Client: An arginine on one helix of my target sits among side chains from all three CDR loops of my starting nanobody. The target is a Paraburkholderia Ribonuclease R winged-helix domain-containing protein.

Target sequence: MKRDQDLLWGILAVLEASEKGDENDDSIAAALGKTHPDVSFEAIRHHLLLLDDRGLAVQHGAGNWRITDIGHNAVASNPAHVTHMHTRLNQ

Starting nanobody: EVQLVESGGGLVQPGGSLRLSCAASGGTISNALMGWFRQAPGKEREFVAAIDADLDLLAYADSVKGRFTISADNSKNTAYLQMNSLKPEDTAVYYCAKARPSGRYDWGQGTLVTVSS

The predicted pose of the binder on its target:
Amino acid sequence: MKRDQDLLWGILAVLEASEKGDENDDSIAAALGKTHPDVSFEAIRHHLLLLDDRGLAVQHGAGNWRITDIGHNAVASNPAHVTHMHTRLNQ
Amino acid sequence: EVQLVESGGGLVQPGGSLRLSCAASGGTISNALMGWFRQAPGKEREFVAAIDADLDLLAYADSVKGRFTISADNSKNTAYLQMNSLKPEDTAVYYCAKARPSGRYDWGQGTLVTVSS
Repeated sequence: MKRDQDLLWGILAVLEASEKGDENDDSIAAALGKTHPDVSFEAIRHHLLLLDDRGLAVQHGAGNWRITDIGHNAVASNPAHVTHMHTRLNQ
Repeated sequence: EVQLVESGGGLVQPGGSLRLSCAASGGTISNALMGWFRQAPGKEREFVAAIDADLDLLAYADSVKGRFTISADNSKNTAYLQMNSLKPEDTAVYYCAKARPSGRYDWGQGTLVTVSS
């Protein structure tokens, strides 16, 4: 599958906003369905693995994901990428 | 497994600048997140900066924003940290790191930066 930068930042934004600290695959897909209605579950899973490879998110049990400390700092340091996603998620 | 070697540390006066280098061997920094961390005496290691050029991603700790710049040169397999406007509280051993899956890292040996009058 091809890399989608907008989807990567969307997933990071969902994980960063999580009050529980973890999000499962289904909750991530549901949150993204509002902003990425055509994205597949397989694309979300692929991009979660890309985030894991970079240390921006980690898998915590089957299908559960958590943002890392570096992932939090990436969100804070790149407001242009995240502000777009936050605007869409809040609508 | 990548091996990381930091260099460029030293003694500098407050307000000065240093450029740290992190040369990688036995693996590539392409398609990877590279980071800098630091540890002051008696303190826990803390995040400083990270870059993933392939993702157009930069990250900085609040304490260094506007003063430090992380960069990478994939052709030289080297990451850099440009440190400007140095303060005594920046005194630490600086470590280069390459992220691995599951929240793990490959670490360098560290280079000492001392900021003192």

Consultant: That is target R54, numbering sequentially along each chain rather than by an antibody scheme. Every structure I describe, and every gain, loss or lack of change, is computed rather than measured.

Client: Binder A59 rests against target N73 and A74, and binder Y105, in CDR3, against target I70. Is A59P/Y105G beneficial, detrimental or neutral?

Consultant: Strongly detrimental, by prediction, with no reliable bound arrangement. Proline may distort the end of CDR2, while glycine removes the ring covering I70. Either substitution could be responsible.

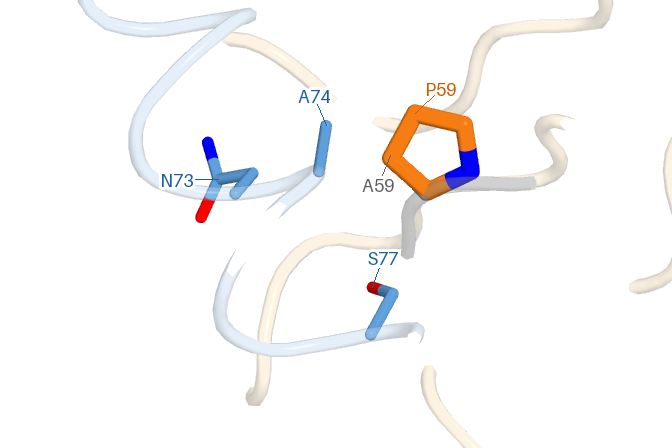
A59P is shown with target N73, A74 and S77, with the old side chain gray, the new one orange and target residues blue. Throughout, dashed lines are the polar contacts of just the one model drawn; a bond that most other predictions lack is treated as absent in the text.

Client: What's the likely effect of Y105P alone, at that same I70 contact?

Consultant: Likely a loss in binding against the starting design, which remains the current lead. The new contacts are uncertain, but proline lacks tyrosine's broad face and may also bend CDR3.

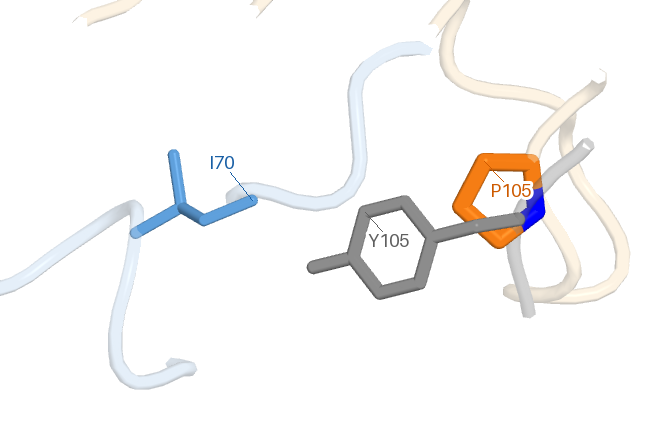
Y105P is shown beside target I70.

Client: In CDR2, binder L57 lies against target W9, L56 and A74, and binder L58 has a backbone hydrogen bond with target N78. Does L57Y/L58F raise, lower or preserve binding?

Consultant: It lowers predicted binding sharply, and the nanobody cannot be placed with confidence. Tyrosine may crowd the space beside W9, though phenylalanine could share the blame.

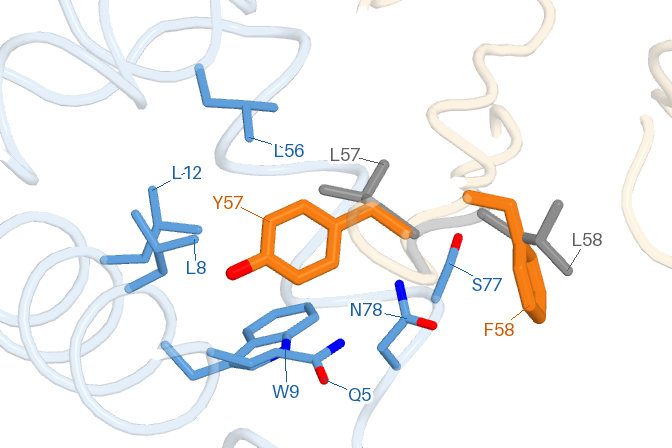
L57Y/L58F is shown with target residues including W9, L56 and N78.

Client: Binder D56, in CDR2, only grazes target Q5, W9, N78 and H81. Does D56E/Y105W, which also changes the ring on target I70, improve recognition?

Consultant: No, predicted recognition is essentially unaffected, so the current lead stays. E56 remains peripheral and W105 still covers I70, although binder L33 loses its contact with I70. A different aromatic ring seems acceptable at 105.

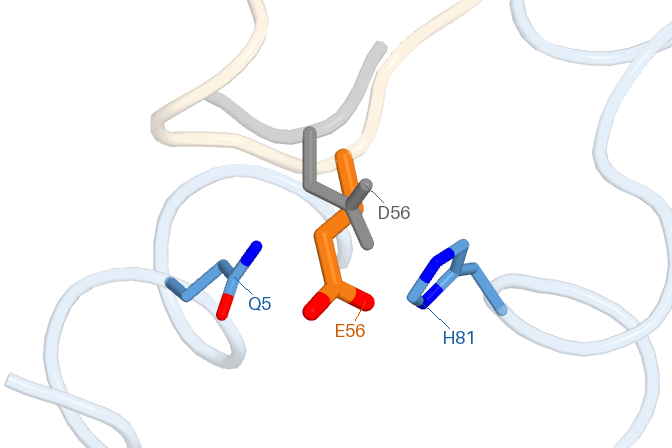
D56E is shown with target Q5 and H81.

Client: What's the binding verdict on L57W, replacing the leucine against target W9, L56 and A74?

Consultant: Unfavorable: weaker predicted binding, with no dependable placement. Both designs with an aromatic residue at 57 fall behind, suggesting that this hydrophobic spot suits leucine's smaller, branched shape.

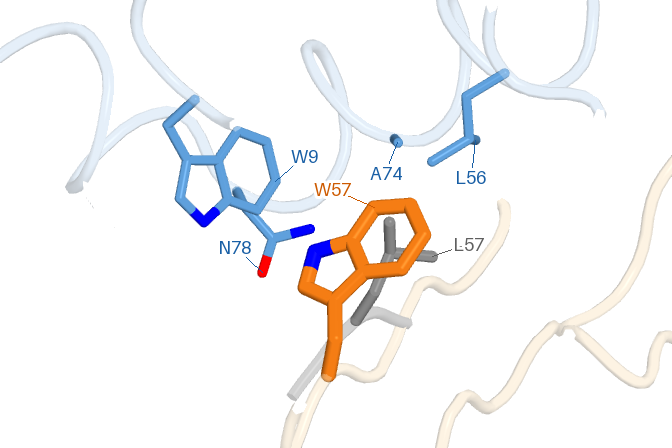
L57W is shown with target W9, L56, A74 and N78.

Client: Is complex formation favored or disfavored by D56N, at the aspartate that skims target Q5, W9, N78 and H81?

Consultant: Neither; it is expected to stay about the same. Asparagine brushes the same residues, so the negative charge at this edge position appears dispensable. The current lead keeps D56.

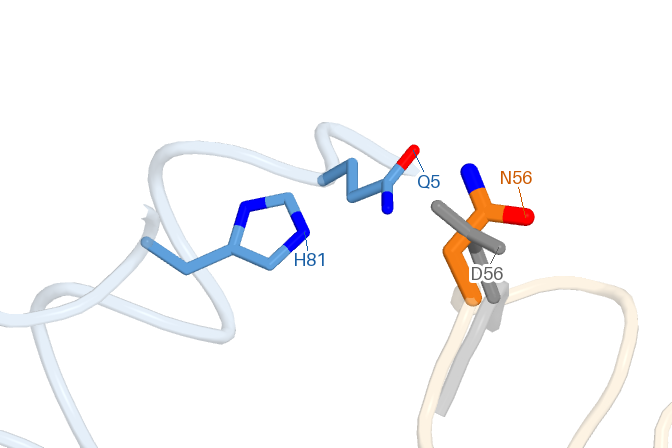
D56N is shown with target Q5 and H81.

Client: Binder L33, in CDR1, touches target R54, L56 and I70. Binder D52, in CDR2, lies against R54 and forms a salt bridge with it. Which label fits L33Y/D52L: beneficial, detrimental or neutral?

Consultant: Detrimental in the prediction, and the bound geometry is unresolved. Leucine cannot pair with arginine's charge, and tyrosine may be too large at 33, but their effects cannot be separated.

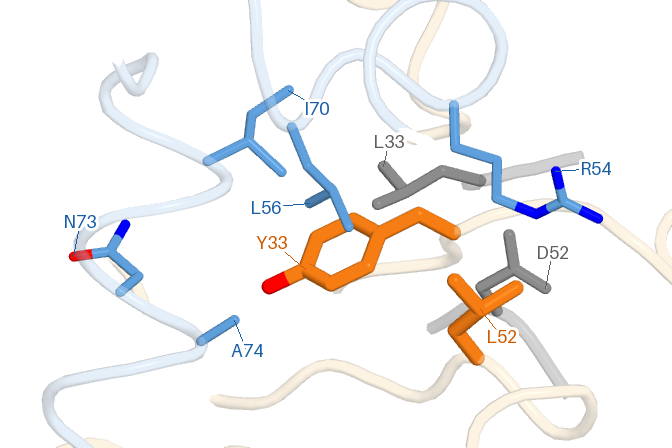
L33Y/D52L is shown with target residues including R54, L56 and I70.

Client: Binder N31, in CDR1, scarcely reaches target R54, while binder A59 sits against target N73 and A74. What is N31Y/A59S likely to do?

Consultant: Likely no real change, and neither substitution is kept. Y31 remains marginal to R54. S59 still touches N73 and hydrogen bonds to the backbone of N73 and A74. Those bonds may only repay the cost of taking a hydroxyl out of water.

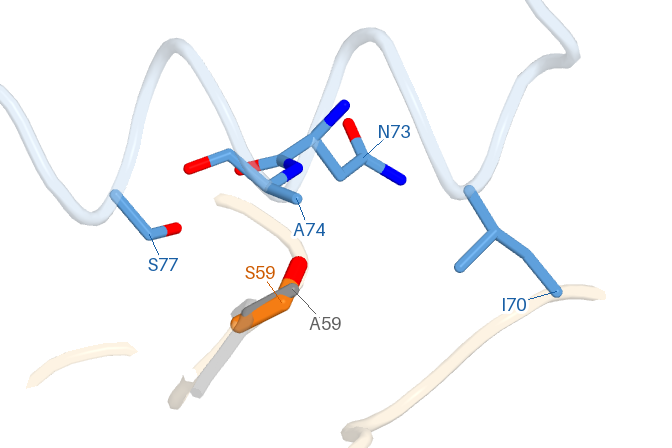
A59S is shown with target I70, N73, A74 and S77.

Client: Binder A32, in CDR1, makes only glancing contact with target R54, the salt-bridge partner of binder D52. Does A32Y/D52T raise, lower or preserve binding?

Consultant: It lowers computed binding, leaving no trustworthy contacts to inspect. Threonine is polar but uncharged, so losing the salt bridge is again plausible, although added bulk at 32 may contribute.

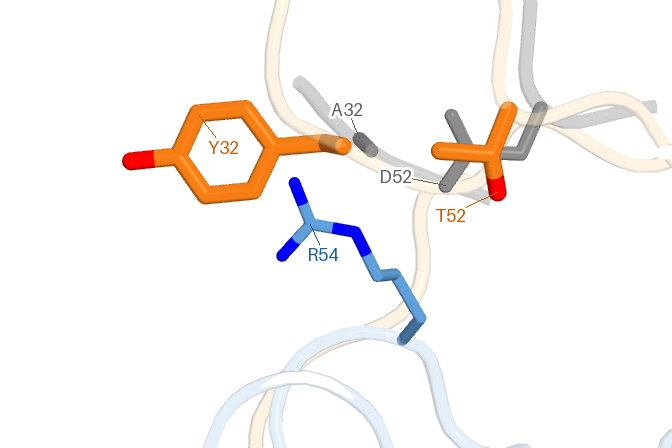
A32Y/D52T is shown with target R54.

Client: Binder L55, in CDR2, nestles against target L8 and R54 and has a backbone hydrogen bond with target Q5. Binder S102, in CDR3, has one with the target's own D52. Does L55A/S102Y improve recognition?

Consultant: No, predicted recognition worsens greatly, and no clear binding mode emerges. Alanine probably leaves hydrophobic surface uncovered, and tyrosine could disturb CDR3.

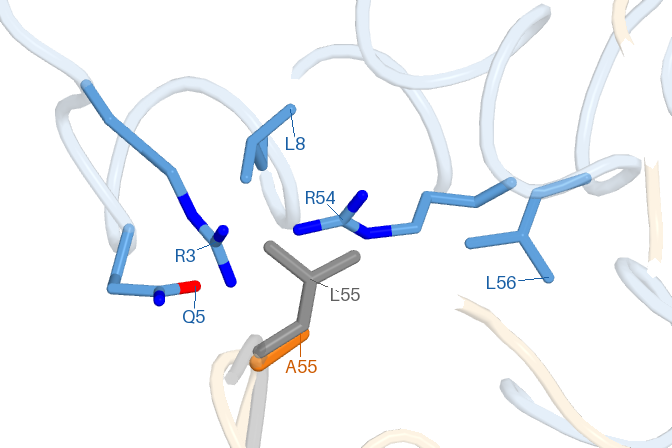
L55A is shown with target R3, Q5, L8, R54 and L56.

Client: And the verdict on D52K alone, at the binder aspartate paired with target R54?

Consultant: Very unfavorable: much weaker predicted binding, without a credible docked structure. Lysine would put a positive charge beside arginine. Together with the designs carrying leucine and threonine, this suggests that binder position 52 needs its negative charge.

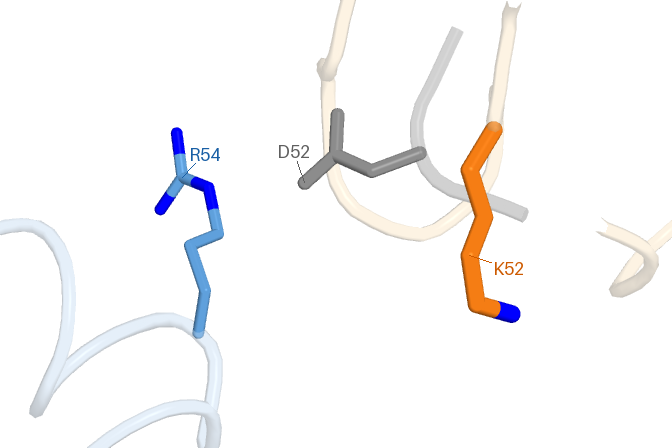
D52K is shown beside target R54.

Client: Does L55P favor or disfavor complex formation, given that leucine's contacts with target Q5, L8 and R54?

Consultant: It is predicted to disfavor it, and the nanobody's position is uncertain. Proline has less reach than leucine, as alanine does, and its constrained backbone might also upset the bond with Q5.

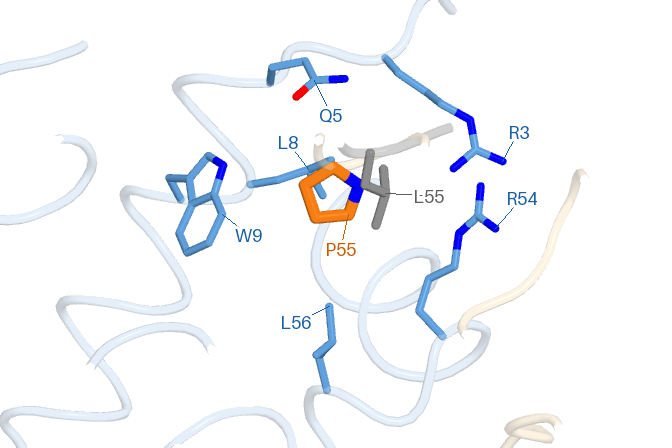
L55P is shown with target residues including Q5, L8 and R54.

Client: L55W/G103Y changes that same leucine and a CDR3 glycine that just brushes target V58. Beneficial, detrimental or neutral?

Consultant: Beneficial, by prediction, and this design becomes the current lead. W55 keeps the contacts with target Q5, L8 and R54 and also reaches target L50 and L51. Y103 lies across target G55, V58, T68 and I70, while binder L33 loses contact with I70. Both rings plausibly bury more surface, so neither gets sole credit.

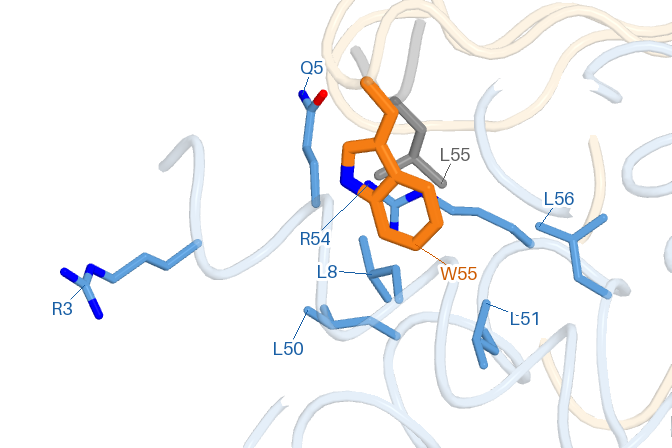
L55W is shown with target residues including L8, L50, L51 and R54.

Client: In the current lead, binder P101 in CDR3 only lightly touches target D52 and D53. What's the likely effect of P101D?

Consultant: Likely a loss in binding, so proline stays. D101 skims target D52, D53 and G55. Binder S102 trades its bond with target D52 for more extensive hydrogen bonding there, but binder Y103 loses its packing against target G55 and T68. Repulsion from the target's aspartates, or the loss of proline's rigidity, may shift the loop.

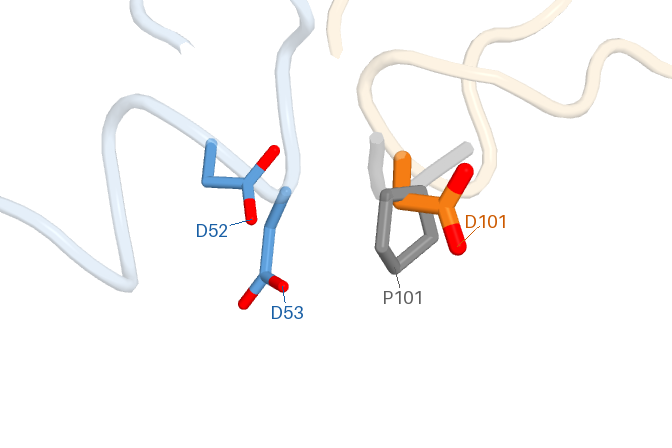
P101D is shown with target D52 and D53.

Client: Binder Y105 still rests on target I70. Does Y105F raise, lower or preserve binding?

Consultant: It raises predicted binding greatly, and joins L55W/G103Y in the current lead. F105 rests on I70 too, so the contacts don't explain the gain. Perhaps this nonpolar spot is easier to cover without a hydroxyl.

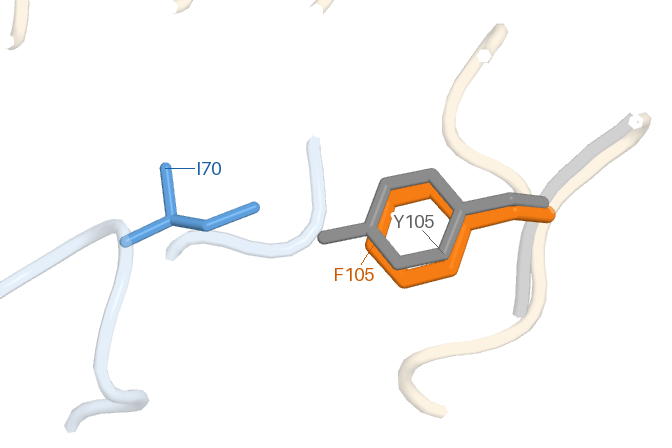
Y105F is shown beside target I70.

Client: Binder W55 now contacts target R3, L8, L50, L51, R54 and L56. Does W55Y confer improved recognition?

Consultant: No, computed recognition is about the same, and tryptophan stays. Y55 loses L51 but keeps the other packing, adding a backbone hydrogen bond with target W9 and a hydrogen bond to the backbone of target L50. Target R54 gains packing from binder D52 and a salt bridge from binder D54, and binder D56 hydrogen bonds to target H81. These polar gains may offset the smaller ring.

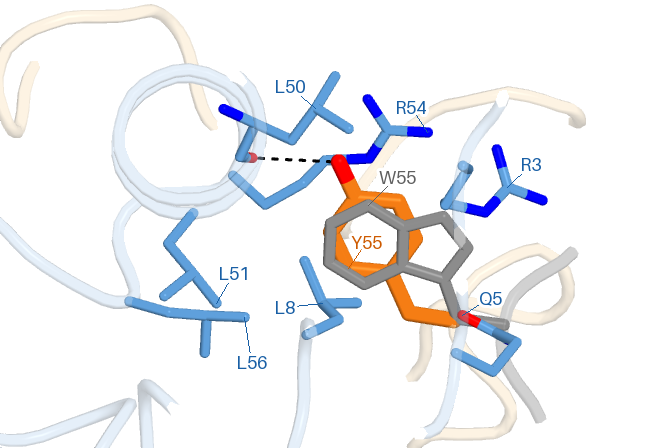
W55Y is shown with target residues including L8, L50, L51 and R54.

Client: Which design is best overall?

Consultant: L55W/G103Y/Y105F, predicted to be far better than the start, with moderate confidence in its interface.

Final sequence: EVQLVESGGGLVQPGGSLRLSCAASGGTISNALMGWFRQAPGKEREFVAAIDADWDLLAYADSVKGRFTISADNSKNTAYLQMNSLKPEDTAVYYCAKARPSYRFDWGQGTLVTVSS

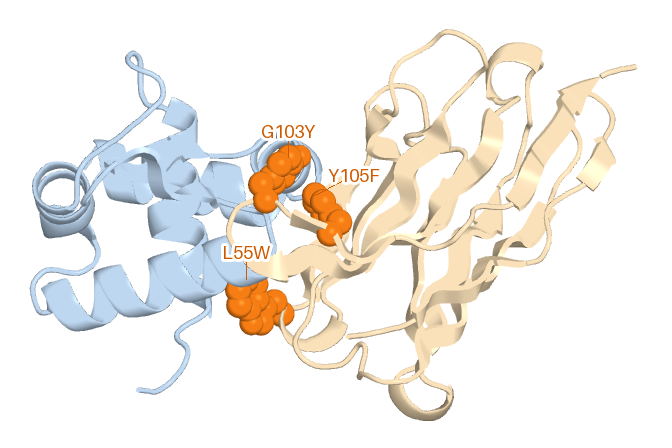
The whole final complex is shown with the target pale blue, the binder pale orange and the L55W/G103Y/Y105F side chains as orange spheres.

Client: So what does this target want from a binder?

Consultant: The predictions favor a charge partner for target R54 with well-fitted hydrophobic packing around it. On the binder, that means aspartate at 52, tryptophan or tyrosine at 55 against target L8 and L50, and leucine at 57 beside target W9. Around target I70, they favor phenylalanine at binder 105 and tyrosine at 103, though the latter's benefit is seen only together with L55W. Binder L33 and F47 supply further packing, supported by backbone hydrogen bonds involving binder D54, L58, Y60 and S102.

Binder positions 31 and 56 appear tolerant, and 59 accepts serine. The predictions argue against removing or reversing the charge at 52, aromatic bulk at 57, small residues or proline at 55 and 105, and aspartate at 101 beside the target's own aspartates. Extra hydrogen bonds do not guarantee better predicted binding, particularly when packing is lost in exchange.